# Reshaping a minibinder against a Treponema toxin

A phenylalanine sits on a β-strand near the end of the target chain, in a patch of hydrophobic and charged side chains. The target is a RelE/ParE family toxin from a Treponema type II toxin-antitoxin system, or possibly one domain of it. The binder is a 91-residue helical miniprotein. All structures and effects on binding described here are computed, not measured in a laboratory.

Target sequence: MEVEKKIHADFFKTEQNNEPVRDFLKALSPEDKKSVGADIMAVEMSWPIGYPMVRKLDTDLWEVRTGISDKRIGRIMFTVSGNTMILLDLFDNCVVE

Starting binder: MSKKELGYFLINVLRNIGGLDRETRAMIVVLVLRFFSSLYSGDPEKARDPRYQKRFEEARKAYEEAKKDPSEENARKFAEELEKFLEEFYQ

This is the structural model for those sequences.
């Protein structure tokens, strides 16, 4: 019996075929890549989902927060179109103060 | 969702930014510029055309103000310049 995703993540692709979120993930260590990937998959499996993992920012705009090593927080902004969560961009904020 | 549709969606996000904390508003401003910069530079013929260069430069000036101070007013001005750019870009 296969586990069913509620929504499917896809990477936003620019006109130049660059994928900002995918490129960020490729630059992570194997451990961080696995951790961030698991957080994205958790959204896919449980959508719709809210705090603390996902915050709604506007109609059809959300962010998923994912922990990265060294007390960093990744904030991945996404929109939903049909049954797809489109990963638009990522911001890497260091937790300060 | 087409790039044109996503562009208008993001413009509307800027117009409705007021309920968010400052840090999140600043992130949205940056995200929107990155999207439009990718759109603009992804069309070499239009990127070389002075008309589109000038229109995008006006949007970037509004971006710089919204980056410094992501107020509702500055976000709306940025959205307005992006809408002018987008309308022309897909004509």
């Amino acid at each position: 019996m296969e586990v069913e995703k509620k929504i499917h993540a896809d990477f936003f692709k620019t006109e130049q075929n660059n994928e900002p979120v995918r490129d960020f993930l490729k630059a992570l260590s194997p451990e961080d890549k696995k951790s961030v990937g698991a957080d994205i998959m958790a959204v896919e499996m449980s959508w719709p989902i809210g705090y603390p993992m996902v915050r709604k920012l506007d109609t059809d705009l959300w962010e998923v927060r994912t922990g990265i090593s060294d007390k960093r927080i990744g904030r991945i902004m996404f929109t939903v179109s049909g049954n797809t969560m489109i990963l638009l961009d990522l911001f890497d904020n260091c937790v300060v103060e | 969702m087409s790039k044109k549709e996503l562009g208008y969606f993001l413009i509307n996000v800027l117009r409705n930014i007021g309920g968010l904390d400052r840090e999140t508003r600043a992130m949205i401003v940056v995200l929107v510029l990155r999207f439009f910069s990718s759109l603009y530079s992804g069309d070499p013929e239009k990127a070389r055309d002075p008309r589109y260069q000038k229109r995008f430069e006006e949007a970037r000036k509004a971006y710089e103000e919204a980056k410094k101070d992501p107020s509702e007013e500055n976000a709306r001005k940025f959205a307005e310049e992006l809408e002018k750019f987008l309308e022309e870009f897909y004509q």

The binder's first two helices and their connecting loop face the target's strands and a nearby loop. Each mutant carries one replacement and is compared with the parent sequence, meaning the best design so far. A replacement is carried forward only if the mutant ranks higher.

## Methionine 27 to arginine

Met27, in the binder's second helix, rests against the target's Arg75, Met77 and Phe91. With arginine here, the mutant ranks far lower. No reliable binding arrangement emerges, probably because a positive charge suits neither the hydrophobic surface nor the neighboring Arg75.

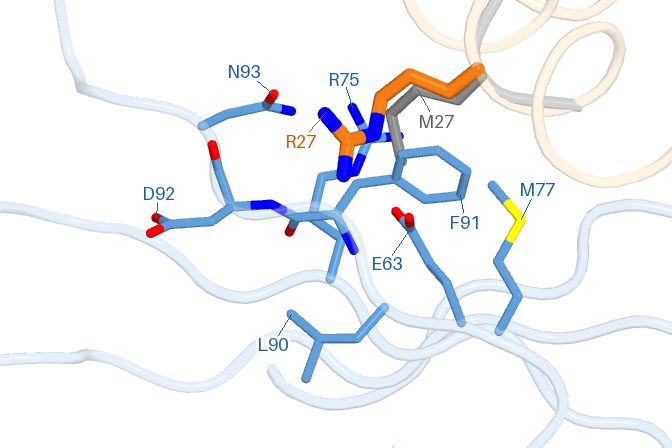
Methionine 27 to arginine, overlaid on the parent's pose near Arg75, Met77 and Phe91, with the old side chain gray, the new one orange and target residues blue. Throughout, dashed lines are the polar contacts of just the one model drawn; some don't hold up in repeat predictions, and the text doesn't count them.

## Leucine 31 to tryptophan

A turn further along, the binder's Leu31 contacts the target's Met77, Asp89 and Phe91. Tryptophan is computed to be unfavorable. It keeps those partners and reaches the target's Leu61 and Leu88, but the binder's Ile28 loses contact with Met77. The bulky ring may disturb the surrounding fit.

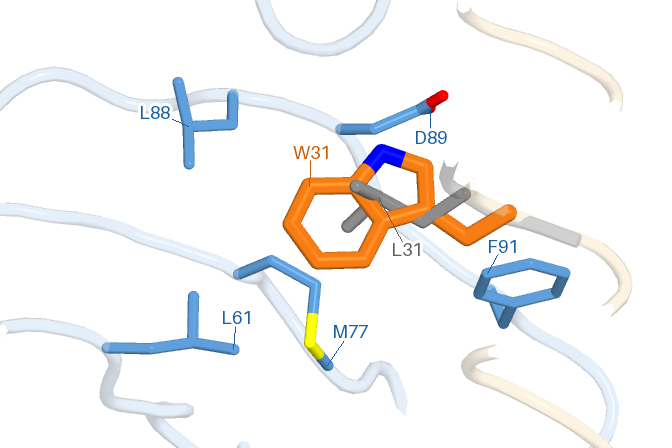
Leucine 31 to tryptophan, with target Leu61, Met77, Leu88, Asp89 and Phe91.

## Arginine 34 to valine

Arg34 of the binder forms a salt bridge with the target's Asp89 and lies against Phe91. Valine is predicted to be severely damaging. The placement of the binder becomes uncertain, likely because a short, neutral side chain cannot pair with the aspartate.

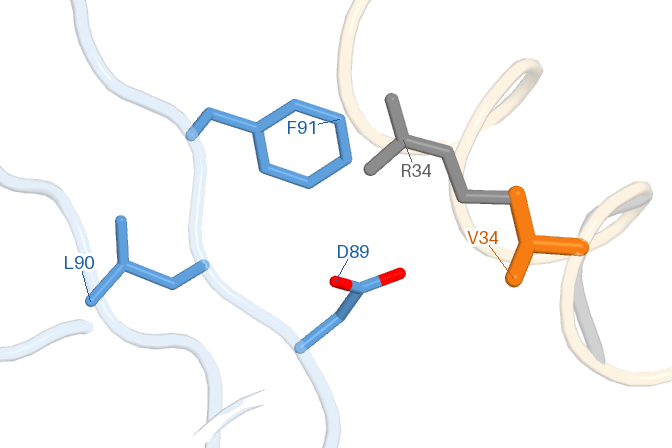
Arginine 34 to valine, overlaid on the parent's pose beside target Asp89 and Phe91.

## Serine 41 to threonine

Near the end of the second helix, the binder's Ser41 hydrogen-bonds to Gln16 in the target's loop. The threonine mutant ranks higher and becomes the parent sequence. The hydrogen bond persists, so the contacts do not explain the gain, though the added methyl group may steady the hydroxyl.

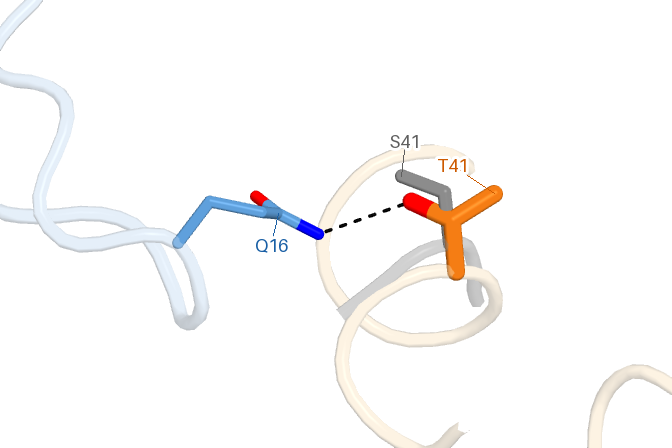
Serine 41 to threonine, with target Gln16.

## Serine 38 to histidine

The binder's Ser38 sits against the target's Thr14 and makes a backbone hydrogen bond with Gln16. Histidine lowers the ranking. Contact with Thr14 remains but the hydrogen bond disappears, suggesting that the ring alters how the helix meets the loop.

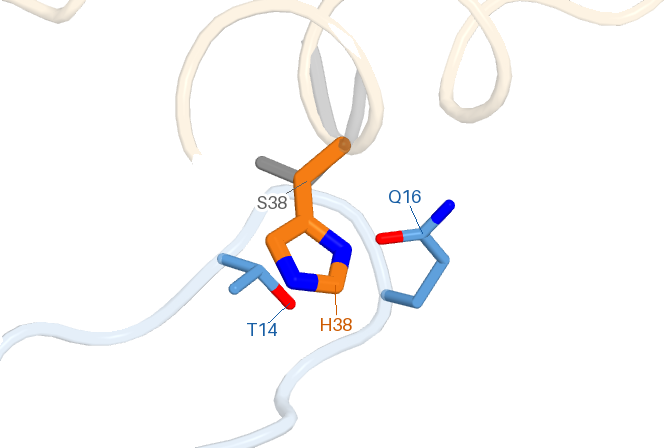
Serine 38 to histidine, with target Thr14 and Gln16.

## Glycine 42 to serine

Gly42 of the binder only grazes the target's Glu15 and Gln16. Serine here is computed to be unfavorable. It settles against Glu15 while the binder's Leu39 loses that contact, so even a small side chain may shift the local packing.

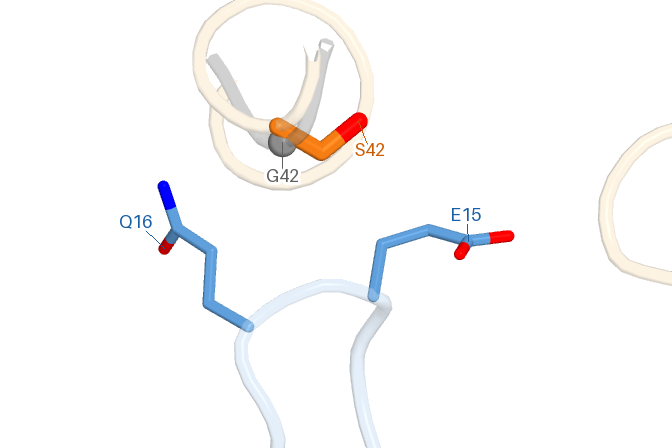
Glycine 42 to serine, with target Glu15 and Gln16.

## Valine 13 to glutamate

In the binder's first helix, Val13 leans on the target's Leu61. The glutamate mutant ranks much lower. It still touches Leu61 but brings its negative charge close to the target's Asp58. Repulsion probably outweighs the gains elsewhere, where the binder's Asn16 hydrogen-bonds to Asp58 and its Ile28 meets Leu61.

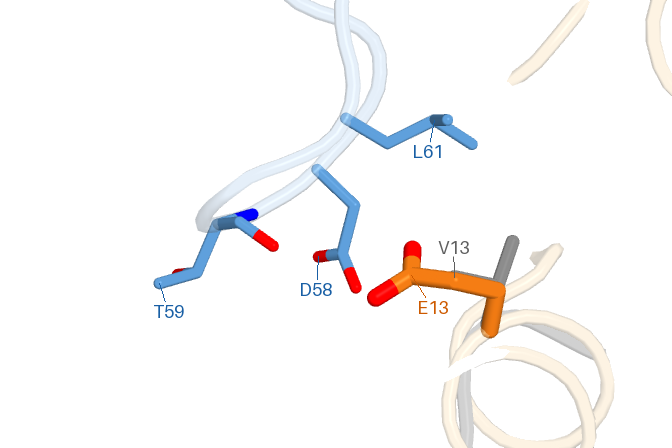
Valine 13 to glutamate, with target Asp58 and Leu61.

## Methionine 27 to isoleucine

The binder's Met27 still lies against the target's Arg75, Met77 and Phe91. Isoleucine is predicted to be advantageous and joins Thr41 in the parent sequence. It keeps the same partners, while the neighboring Ile28 moves its contact from Met77 to the target's Leu61. Unlike arginine, isoleucine preserves the hydrophobic character, and it may fit more firmly than flexible methionine.

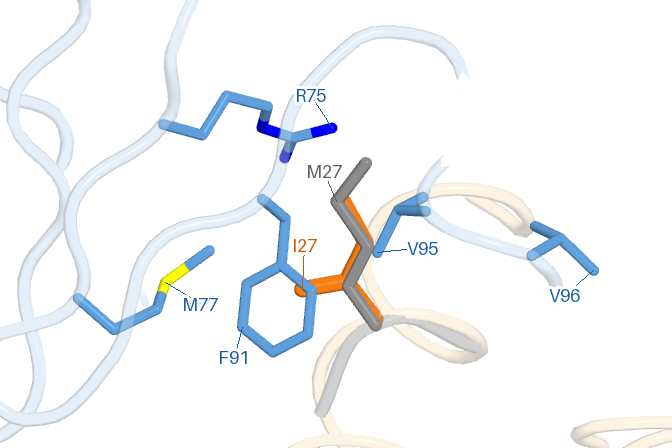
Methionine 27 to isoleucine, with target Arg75, Met77 and Phe91.

## Glutamate 23 to glutamine

The binder's Glu23, salt-bridged to the target's Arg75 in the starting design, only brushes it in the current parent. Glutamine is computed to be strongly unfavorable. It makes glancing contact with the target's Arg75 and Asn93, and the binder's Lys3 slips off Thr14 on the target. Since glutamine has nearly the same shape, the lost attraction to Arg75 is the likely cause.

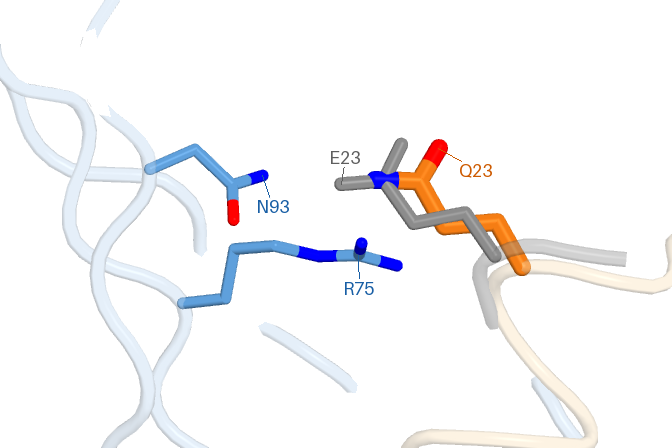
Glutamate 23 to glutamine, with target Arg75 and Asn93.

## Leucine 20 to methionine

From the loop between the helices, the binder's Leu20 touches the target's Leu57. Methionine is predicted to be tolerated, ranking about level with the parent, and is not carried forward. It keeps the Leu57 contact, although the binder's Ile28 loses Leu61. Another long hydrophobic side chain apparently serves equally well.

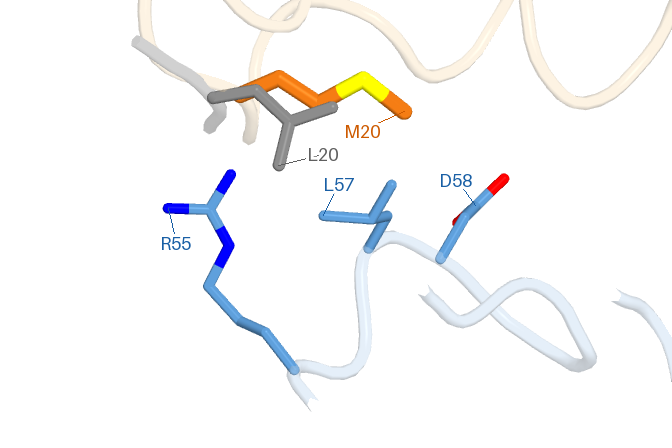
Leucine 20 to methionine, with target Arg55, Leu57 and Asp58.

## Leucine 39 to phenylalanine

Leu39 of the binder has only marginal contact with the target's Glu15. The ranking falls steeply with phenylalanine. The ring makes equally little contact, so the interface offers no clear explanation.

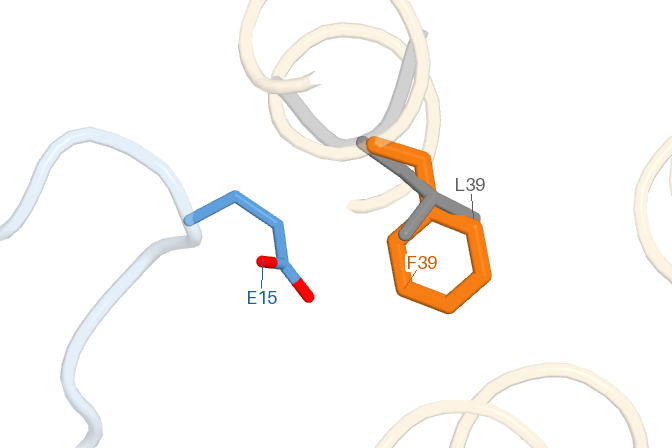
Leucine 39 to phenylalanine, with target Glu15.

## Leucine 31 to aspartate

The binder's Leu31 covers the target's Met77, Asp89 and Phe91. Aspartate is predicted to be highly damaging. The complex has no dependable pose, plausibly because hydrophobic packing is exchanged for a negative charge next to Asp89.

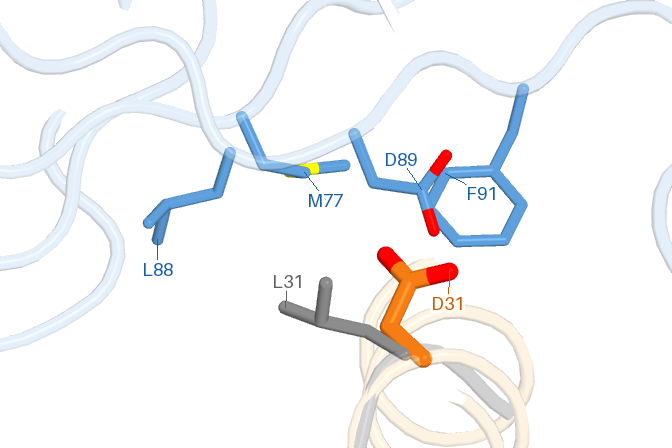
Leucine 31 to aspartate, overlaid on the parent's pose near target Met77, Asp89 and Phe91.

## Leucine 20 to alanine

In the parent, binder Leu20 rests on target Leu57. The alanine mutant ranks far lower. Alanine scarcely reaches Leu57, and although the binder's Leu31 gains the target's Leu61, its Val13 loses that contact. Binder Thr24 also loses its hydrogen bond to Arg75, and binder Lys3 its salt bridge to Glu15. Together with the methionine result, this suggests that a long side chain here helps seat the binder.

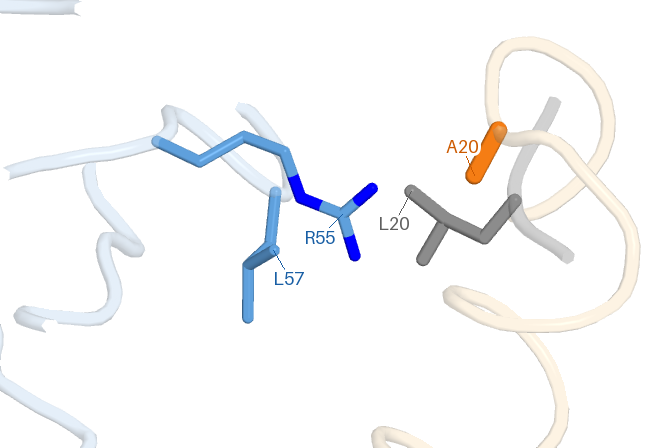
Leucine 20 to alanine, with target Arg55 and Leu57.

## Leucine 31 to asparagine

Leu31 remains the binder's link to the target's Met77, Asp89 and Phe91. Asparagine is computed to be very unfavorable. Again no trustworthy pose is found. Because asparagine is neutral, repulsion cannot be the whole story at this position, which seems to need a hydrophobic side chain of moderate size.

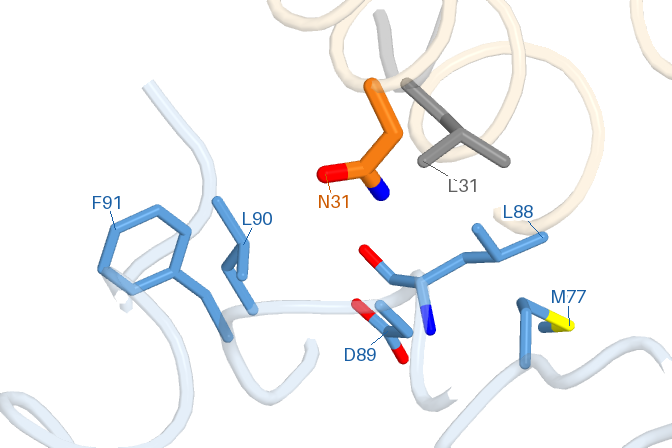
Leucine 31 to asparagine, overlaid on the parent's pose near target Met77, Asp89 and Phe91.

## Phenylalanine 9 to alanine

Phe9, in the binder's first helix, spreads across the target's Asp60, Leu61 and Thr79. With alanine, the mutant ranks far higher and becomes the parent sequence. Alanine retains only Asp60, but the binder's Leu31 now reaches Leu61 and its Met1 forms a backbone hydrogen bond with the target's Ser81. The ring may have been propping the binder away from a better fit.

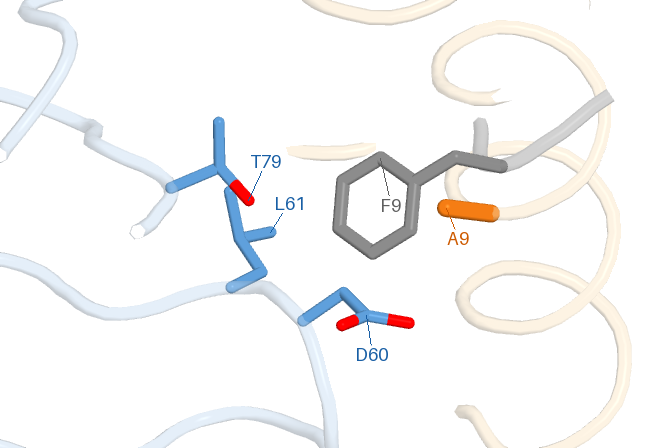
Phenylalanine 9 to alanine, with target Asp60, Leu61 and Thr79.

## Alanine 26 to valine

The binder's Ala26 lies just within reach of the target's Val96. Valine is predicted to be tolerated, leaving the ranking about unchanged, and the parent keeps alanine. The larger side chain makes fuller contact with Val96, but packing against the target's tail seems to add little.

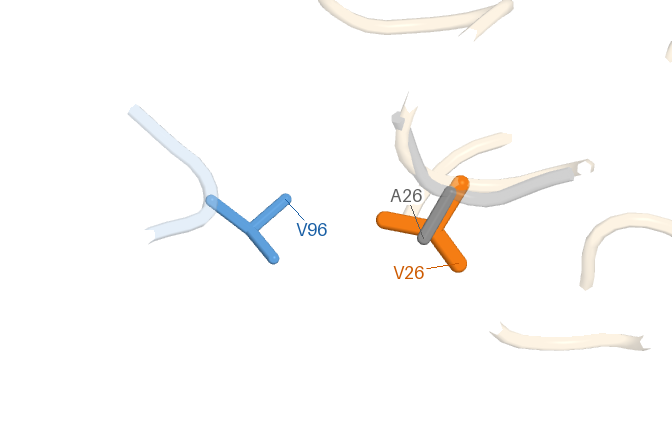
Alanine 26 to valine, with target Val96.

## Arginine 34 to isoleucine

Binder Arg34 pairs with the target's Asp89 and lies along Phe91. Isoleucine drops the ranking sharply. As with valine, no convincing complex is predicted, suggesting that extra hydrophobic bulk cannot substitute for arginine's charge and reach.

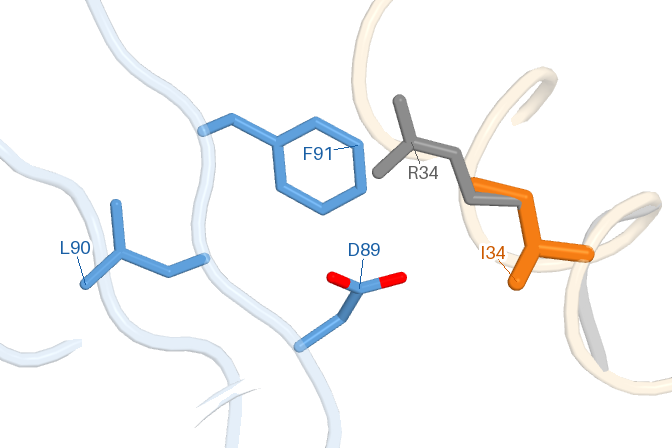
Arginine 34 to isoleucine, overlaid on the parent's pose beside target Asp89 and Phe91.

## Serine 38 to proline

The binder's Ser38 touches the target's Thr14 and has its backbone hydrogen bond with Gln16. Proline is computed to be unfavorable. It rests against Gln16 but loses both original interactions. Elsewhere, binder Asn12 hydrogen-bonds to the target's Asp58, and binder Leu39 and Tyr90 engage Glu15, evidently without compensating. Proline may strain the helix, and like histidine it gives up the backbone bond.

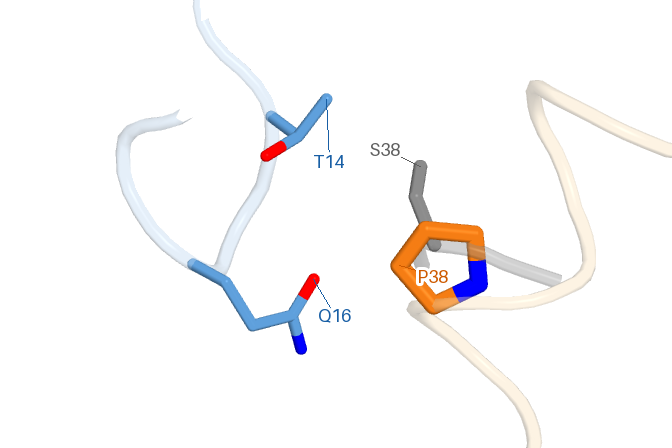
Serine 38 to proline, with target Thr14 and Gln16.

## The resulting design

The best design combines serine 41 to threonine, methionine 27 to isoleucine and phenylalanine 9 to alanine. It ranks far higher than the starting binder, and its interface is predicted with confidence.

Final binder: MSKKELGYALINVLRNIGGLDRETRAIIVVLVLRFFSSLYTGDPEKARDPRYQKRFEEARKAYEEAKKDPSEENARKFAEELEKFLEEFYQ

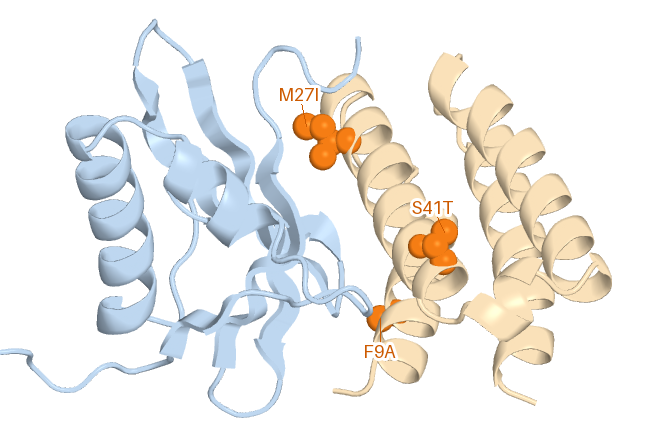
The whole final complex, with the target pale blue, the binder pale orange and the side chains that differ from the start as orange spheres.

## What this target wants from a binder

The predictions favor medium-sized hydrophobic side chains over the target's Met77 and Phe91, with isoleucine at binder position 27 and leucine at 31. Matching charges flank this core: binder Arg34 pairs with Asp89, and binder Glu23 with Arg75. In the final model, the binder's Asp21 and Thr24 also engage Arg55, while Lys3, Leu6 and Phe35 meet Phe12, although none of these was varied.

Around the edges, the predictions favor leucine or methionine at binder position 20, near the target's Leu57, and valine over glutamate at 13, near Asp58. Alanine at 9 is much preferred to phenylalanine, despite touching less of the target. Along the target's loop from Thr14 to Gln16, the preferred binder residues are Ser38, Leu39, Thr41 and Gly42.

The predictions argue against charged or polar side chains in the core, removing either flanking charge, shortening position 20, and adding bulk at 31, 38, 39 or 42. Extra contact appears useful only when the surrounding fit and charge pairing survive.